User: The target is bacterial phosphoribosyl-ATP pyrophosphatase.

Target sequence: MDIIKELYSVILDRQKNPEEGSYTNYLLGKGTEKICKKVGEEAVETAIAAAKGNKSEVIAEIADLEYHVLVLMADMGITLDDVEKELRSRR

Starting nanobody, numbered sequentially along the chain: QLQLVESGGGLVQAGGSLRLSCTASGSLSDAGWFRQGPGKEREFVAYISWSGRDTYYADSVKGRFTISRDNAKNTLYLQMNSLKSEDTAVYYCAASIGLFPDSFGVWGKGTRVTVSS

Co-folded model of the target and the binder:
């Protein structure tokens, strides 16, 4: 099982079973606008890290970006399968 | 095994300030502070991401408490200002050990804070 599927499953579980202090629940509670801001911020941080030539920082920012994209997907009801179908359709 | 040790607790008068520290035996990922008041369930206080860029707070402490971190020292801080008697609790620091940023699986033993009126 790949790590992205596992992370998304954890995000979905948090969505269904909210916990006090959960950052994921904080984001989901704030809603789409806040989540979109975070996606944009992490994308910019990724680009800044790349412009500096700092590979380890880029890896960390990509992981943060992927997490926030998955939270956006959970917020909007978009599945990993939806994204996979889109990519496969481009072959 | 990651170990967390809190310090800085004590007795303080209402309206006063106190700074808590949490020193980790190794690198911290996402981290936070929780507290447990007399006869109450443990409750969330503050969260900070691994990079320090993202923070959020329980409504009851927003504007009065500030979480911060020093990754070079593997240390987490909680600055508590404008303390109230209802802030009396044992304060715990916690760190994530899972994929999930707020999957807190490592806990300190706590430090007692008593706010007198």
């Amino acid at each position: 099982m790949d790590i992205i599927k596992e992370l998304y499953s954890v995000i979905l579980d948090r969505q269904k079973n909210p916990e006090e202090g959960s950052y994921t629940n904080y984001l989901l509670g704030k809603g789409t606008e806040k989540i979109c801001k975070k996606v944009g911020e992490e994308a910019v941080e990724t680009a800044i890290a790349a412009a500096k030539g700092n590979k380890s920082e880029v890896i960390a920012e990509i992981a943060d970006l992927e997490y926030h994209v998955l939270v956006l997907m959970a917020d909007m009801g978009i599945t990993l399968d939806d994204v996979e179908k889109e990519l496969r359709s481009r072959r | 095994q990651l170990q967390l040790v809190e310090s800085g607790g004590g007795l303080v008068q209402a309206g006063g300030s106190l700074r808590l520290s949490c020193t980790a035996s190794g690198s911290l990922s996402d981290a936070g502070w929780f507290r447990q008041g007399p006869g109450k369930e443990r409750e969330f206080v503050a969260y900070i991401s691994w990079s320090g860029r993202d923070t959020y707070y329980a409504d009851s402490v927003k504007g009065r408490f500030t979480i911060s971190r020093d990754n070079a020292k593997n240390t987490l801080y909680l600055q508590m200002n404008s303390l109230k008697s209802e802030d009396t609790a044992v304060y715990y620091c916690a760190a994530s050990i899972g994929l999930f940023p707020d999957s807190f699986g490592v806990w300190g033993k706590g430090t007692r804070v008593t706010v007198s009126s």

Advisor: All structures and outcomes here are computed predictions, not laboratory measurements.

User: What does L99→R/D102→I do to the nanobody?

Advisor: L99 rests against the target's I3 and L7, while D102 hydrogen-bonds to its S22 and Y23 backbone. The mutant is predicted to bind worse, so the starting design remains the reference. No reliable pose emerges. Putting charge on a hydrophobic patch and removing hydrogen bonds could both contribute.

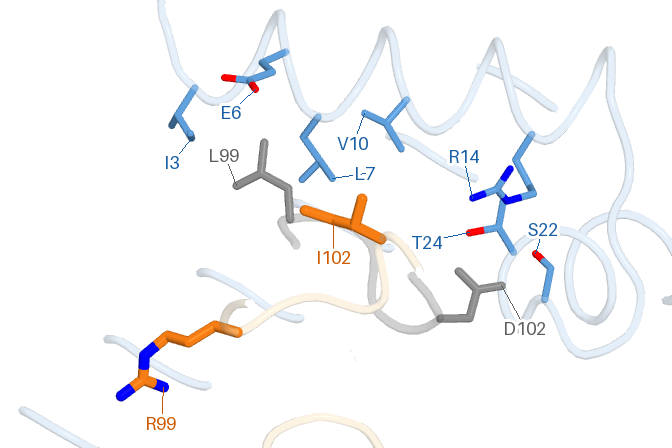
L99→R/D102→I on the reference pose near target I3, L7 and S22, with old side chains gray, new ones orange and target residues blue. Dashes in these pictures mark polar contacts in a single prediction; the description keeps to bonds found in a majority of the models.

User: What about R53→G/G98→I?

Advisor: R53 forms salt bridges with target E42, E61 and D64; G98 has no consistent partner. Predicted binding is far weaker, and the nanobody cannot be placed with confidence. Losing a positive charge in that acidic cluster is a likely cause, though replacing G98 might also strain its loop.

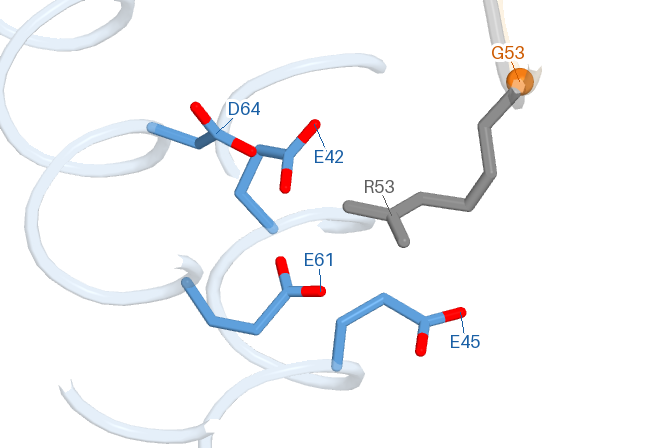
R53→G beside target E42, E45, E61 and D64.

User: And F100→E/D102→L?

Advisor: F100 touches target V10, and D102 bonds to target S22 and Y23. This mutant is much less likely to bind, by the model, and has no dependable pose. It may sacrifice both a hydrophobic contact and a polar anchor.

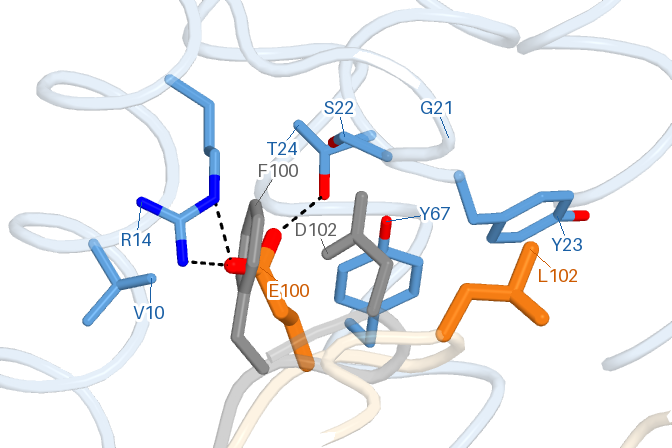
F100→E/D102→L near target V10, S22 and Y23.

User: How does Y47→F/D54→E compare?

Advisor: Both original residues lie against target Y23, and D54 also pairs with target K38. Predicted binding is about the same, and the reference stays. Those contacts survive, with E54 adding a salt bridge to target K34. Keeping the ring and the charge appears to be enough.

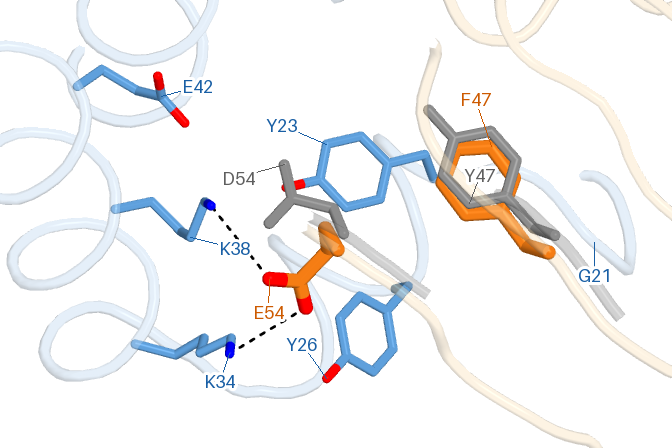
Y47→F/D54→E with target Y23, K34 and K38.

User: What happens with W50→N/F100→L?

Advisor: W50 contacts target A60 and hydrogen-bonds to target D64; F100 sits on target V10. The mutant performs comparably in silico and is not kept. N50 has no steady contact, while L100 reaches the target's V10, I11, R14 and Y67. A loss and a gain may cancel.

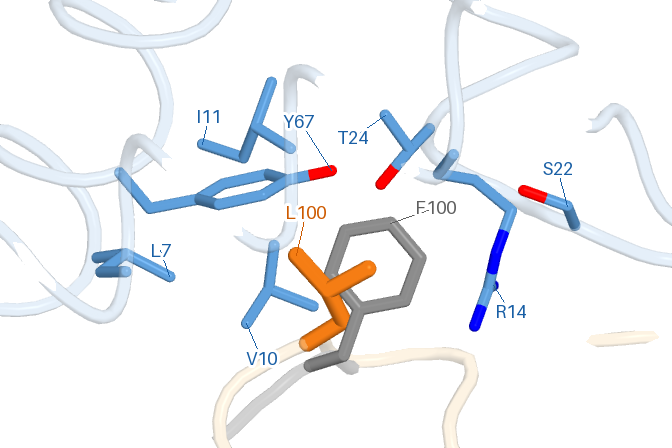
F100→L among target V10, I11, R14 and Y67.

User: What about P101→A/F104→Y?

Advisor: P101 leans on target Y67, and F104 grazes target G21. The pair is predicted to strengthen binding, making this mutant the reference. The A101 backbone hydrogen-bonds to target R14, and Y104 to the target's G21 backbone. Meanwhile, binder F100 trades target V10 for A63 and Y67, and binder Y56 loses its bond to the target's Y23 backbone. The new hydrogen bonds may explain the gain, but neither change is isolated.

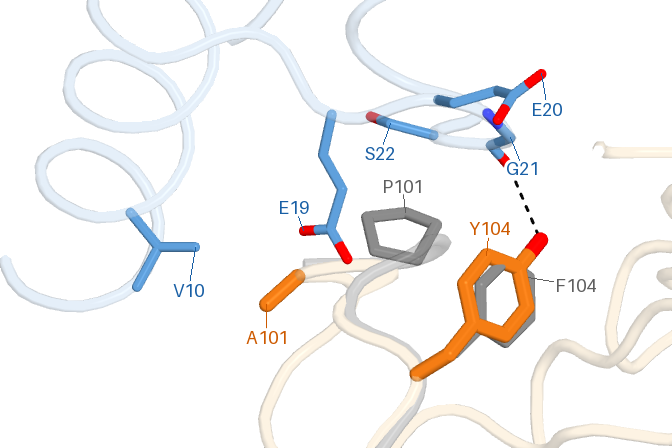
P101→A/F104→Y near target E20, G21 and S22, with the old binder laid onto the new pose.

User: From there, what does F100→N/Y104→H do?

Advisor: F100 now nestles against the target's L7, A63, D64 and Y67, and Y104 bonds to its G21. The mutant underperforms badly in silico, with no trustworthy pose. Asparagine probably covers that largely hydrophobic surface poorly, and histidine may not reach G21.

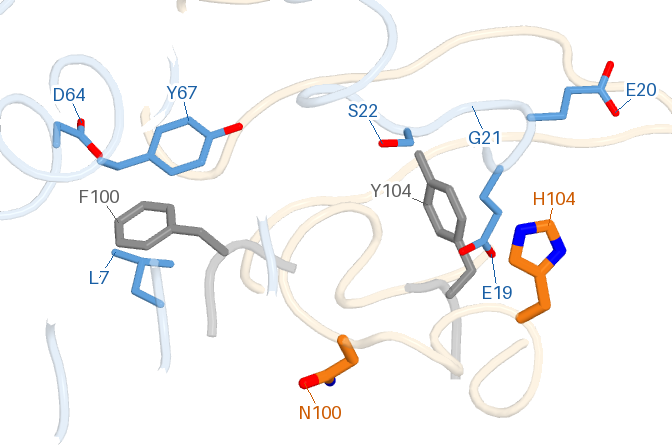
F100→N/Y104→H on the reference pose, near target L7, G21 and Y67.

User: And F100→I/Y104→H?

Advisor: The same contacts are at stake, around target Y67 and G21. Predicted binding is weaker. I100 only brushes target V10 and R14, H104 has no steady partner, and the pose shifts, breaking binder R53's salt bridge to target D64. Since both mutants share H104, the smaller loss suggests isoleucine suits position 100 better than asparagine.

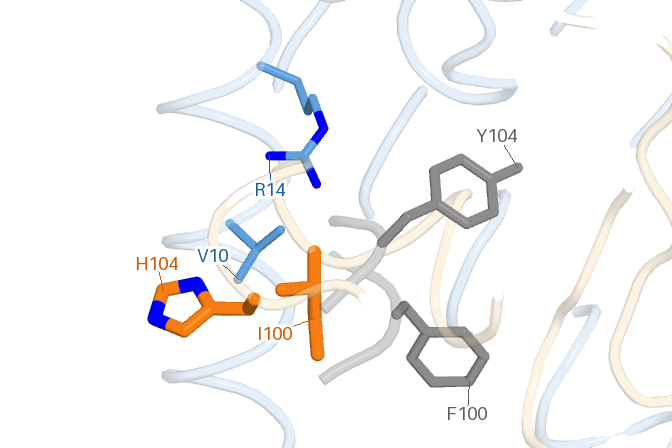
F100→I/Y104→H near target V10 and R14, with the old binder overlaid on the new pose.

User: How does Y56→N/Y104→L fare?

Advisor: Both tyrosines hydrogen-bond to the target's G21 backbone, and Y56 also lies against its Y23 and Y26. These changes are predicted to weaken binding. The nanobody sits differently, with N56 bonding to target K34 and L104 touching target E6, L7 and V10. The tyrosines may help set its orientation.

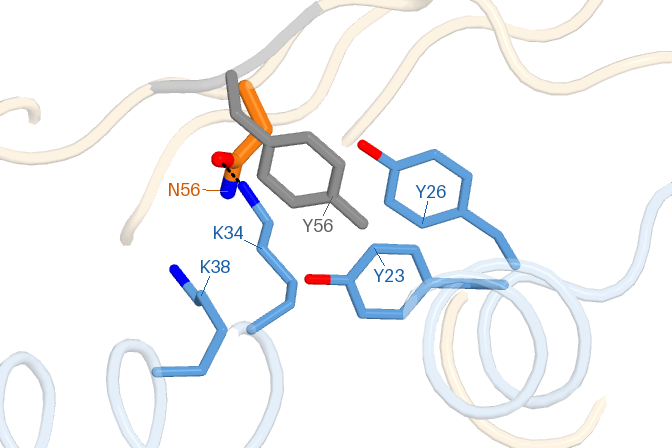
Y56→N near target Y23, Y26 and K34, with the old binder overlaid on the new pose.

User: What about D54→K/D102→L?

Advisor: D54 pairs with target K38 and hydrogen-bonds to target Y23; D102 bonds to target S22 and T24. The mutant is predicted to bind far worse, and its placement is uncertain. Lysine could repel K38, and leucine's side chain cannot supply hydrogen bonds.

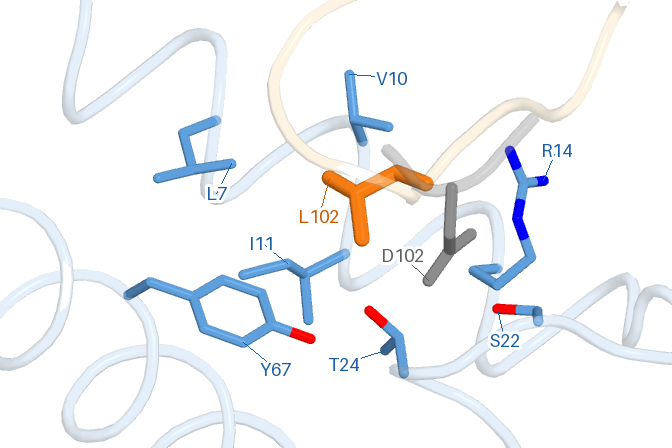
D102→L beside target R14, S22 and T24.

User: And F100→Y/D102→S?

Advisor: F100 occupies the surface around target L7 and Y67, while D102 engages target S22 and T24. Predicted binding is essentially unchanged, so the reference stands. Y100 hydrogen-bonds to target D64 and still touches Y67; S102 merely skims target V10. Aspartate is apparently replaceable here, perhaps because the new bond compensates.

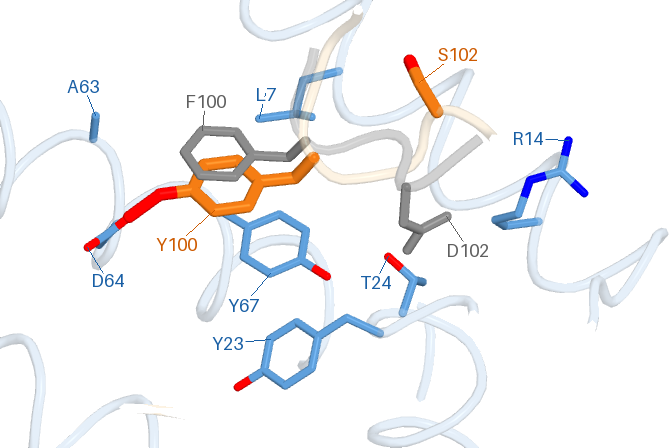
F100→Y/D102→S with target T24, D64 and Y67.

User: What does Y47→I/D102→L do?

Advisor: Y47 rests on the target's Y23, and D102 bonds to its S22 and T24. By the model, this mutant is far less likely to bind. No convincing pose is found. Disturbing both an aromatic contact and hydrogen bonds on one short target segment may be too much.

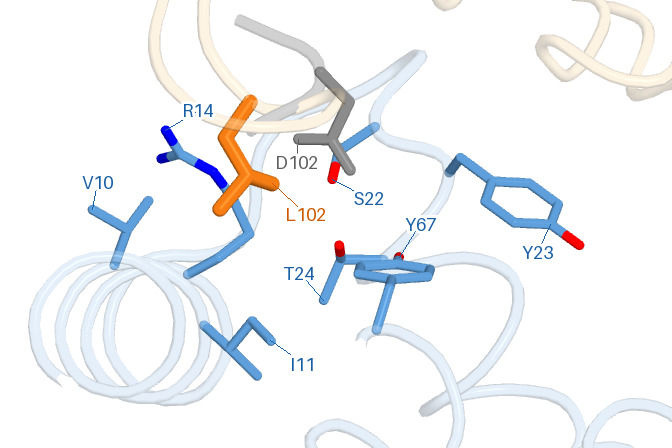
D102→L near target S22, Y23 and T24.

User: How about Y47→T/L99→H?

Advisor: Y47 contacts target Y23, and L99 lies along target I3, E6 and L7. The mutant underperforms in silico. T47 gains a hydrogen bond to the target's G21 backbone and H99 one to its E6, but they no longer touch Y23 and L7. The polar contacts seemingly fail to repay the lost packing.

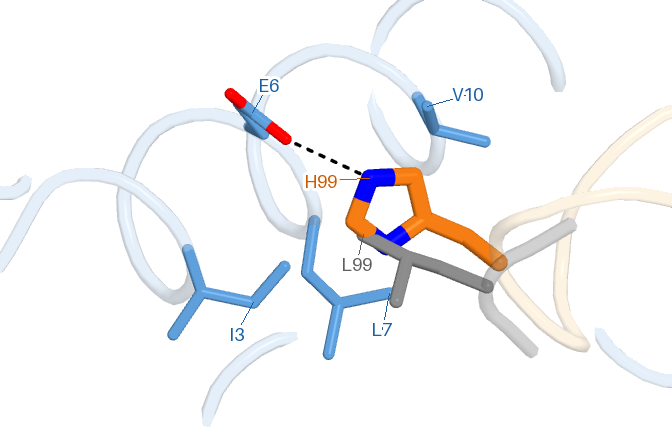
L99→H against target I3, E6, L7 and V10.

User: And R53→G/S103→L?

Advisor: R53 bridges target E42, E61 and D64, whereas S103 only grazes target R14 and E19. Predicted binding is much weaker, with no reliable pose. A second large loss involving R53→G points toward those salt bridges, though leucine could contribute.

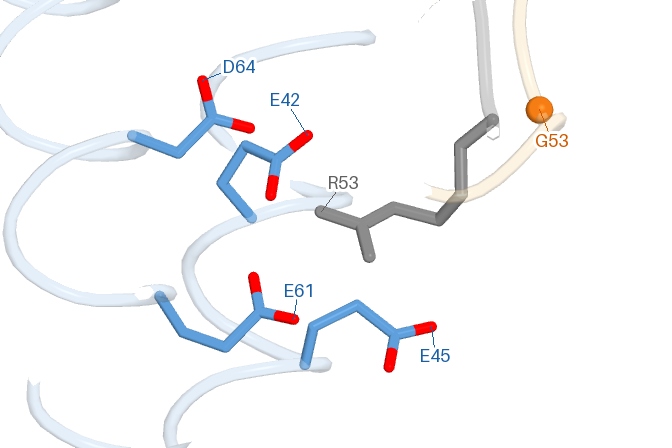
R53→G facing target E42, E45, E61 and D64.

User: What happens with F100→Y/A101→I?

Advisor: F100 touches the target's L7, A63, D64 and Y67, and the A101 backbone bonds to its R14. The mutant is predicted to bind about equally well and is not carried forward. Y100 moves to target V10 while I101 takes over L7 and Y67, suggesting these neighbors can share the hydrophobic surface.

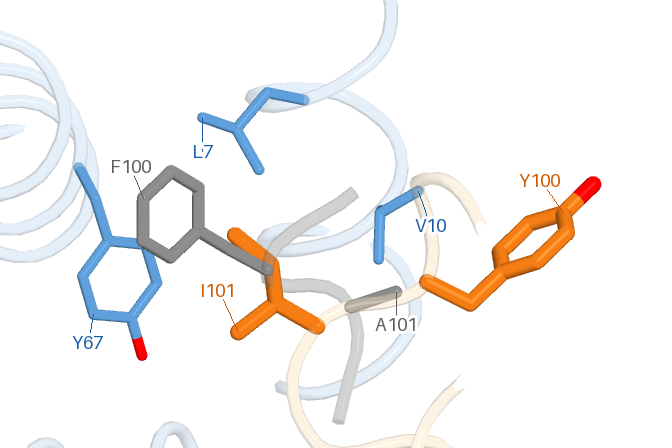
F100→Y/A101→I near target L7, V10 and Y67, with the old binder laid onto the new pose.

User: What about F100→T/A101→P?

Advisor: Again, F100 covers the patch around target Y67, and A101 bonds to target R14. This mutant outperforms in silico and becomes the reference. T100 contacts target V10 and Y67, and the restored P101 meets target Y23 and Y67. Binder Y56 regains its bond to the target's Y23 backbone, although binder R53 loses target D64. Proline may stiffen the loop in a shape that suits a smaller residue at 100.

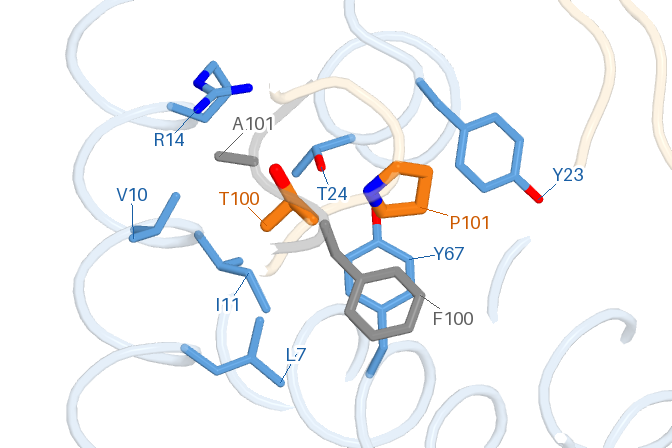
F100→T/A101→P among target V10, Y23 and Y67.

User: How does D54→R/L99→V compare with that?

Advisor: D54 pairs with target K38 but sits near the like-charged target E41 and E42; L99 touches target I3, E6 and L7. The mutant is predicted to bind worse. Yet R54 forms salt bridges with target E42 and D64, and V99 contacts target I3, L7 and V10. These contacts do not readily explain the loss.

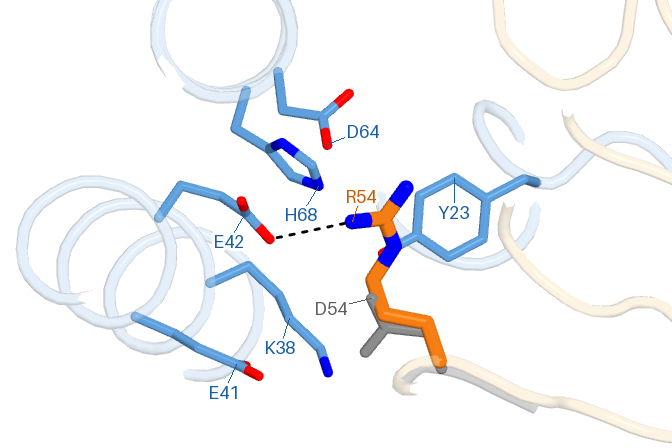
D54→R near target Y23, K38, E42 and D64.

User: And R53→Y/D102→L?

Advisor: R53 now pairs with target E42, E45 and E61. D102 forms a salt bridge with target R14 and hydrogen bonds along target S22 to T24. The changes are predicted to weaken binding sharply, leaving no credible pose, probably because two charged anchors disappear together.

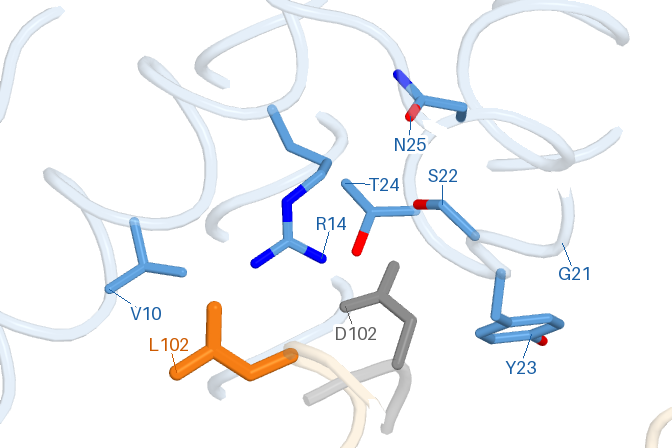
D102→L on the reference pose, beside target R14, S22, Y23 and T24.

User: What does W50→R/T100→L do?

Advisor: W50 touches the target's A60 and E61 and hydrogen-bonds to its D64; T100 contacts its V10 and Y67. Predicted binding is stronger, and this mutant becomes the reference. R50 only brushes D64, while L100 spreads across target V10, I11, R14 and Y67. Leucine makes those same contacts alongside N50 without a net gain, so arginine's charge near the acidic cluster, or the different background, may also matter.

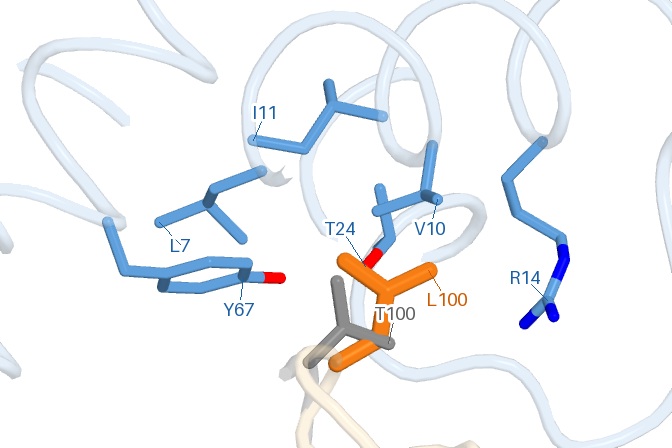
T100→L among target V10, I11, R14 and Y67.

User: Which design ranks highest overall?

Advisor: That last mutant, with this sequence: QLQLVESGGGLVQAGGSLRLSCTASGSLSDAGWFRQGPGKEREFVAYISRSGRDTYYADSVKGRFTISRDNAKNTLYLQMNSLKSEDTAVYYCAASIGLLPDSYGVWGKGTRVTVSS

It differs from the start by W50→R/F100→L/F104→Y and is predicted to bind far better, with moderate confidence in the modelled interface.

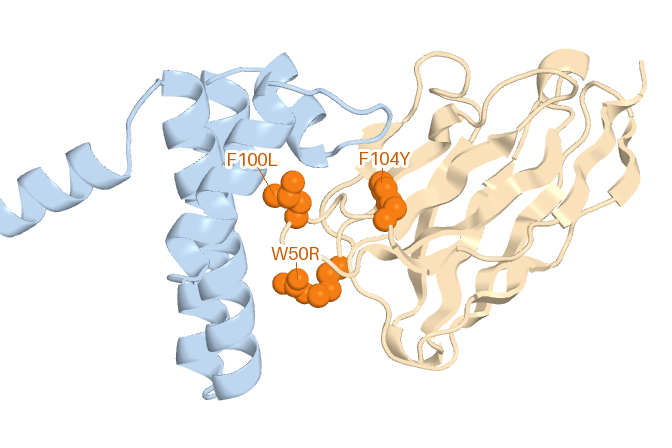
The whole final complex, with the target pale blue, the binder pale orange and side chains that differ from the start as orange spheres.

User: What does this target want from a binder?

Advisor: Because the changes come in pairs, individual roles are inferences. The predictions favor arginine at binder position 53, facing the target's acidic E42, E45 and E61, and an acidic residue at 54 for its K38. Along the target's helical surface of I3, L7, V10, I11 and Y67, they favor leucines at 99 and 100 followed by proline, although 100 also accommodates aromatic rings or threonine with suitable neighbors. Position 50 does not appear to need tryptophan.

Around the target's G21 to Y26, they favor an aromatic ring at 47, tyrosines at 56 and 104 that bond to backbone, and aspartate at 102, which also reaches target R14. Serine at 102 is tolerated alongside Y100.

The predictions argue against removing binder R53, putting leucine or isoleucine at 102, reversing the charge at 54, or placing glutamate or asparagine at 100. They also caution against trading the packing at 47 and 99 for extra hydrogen bonds.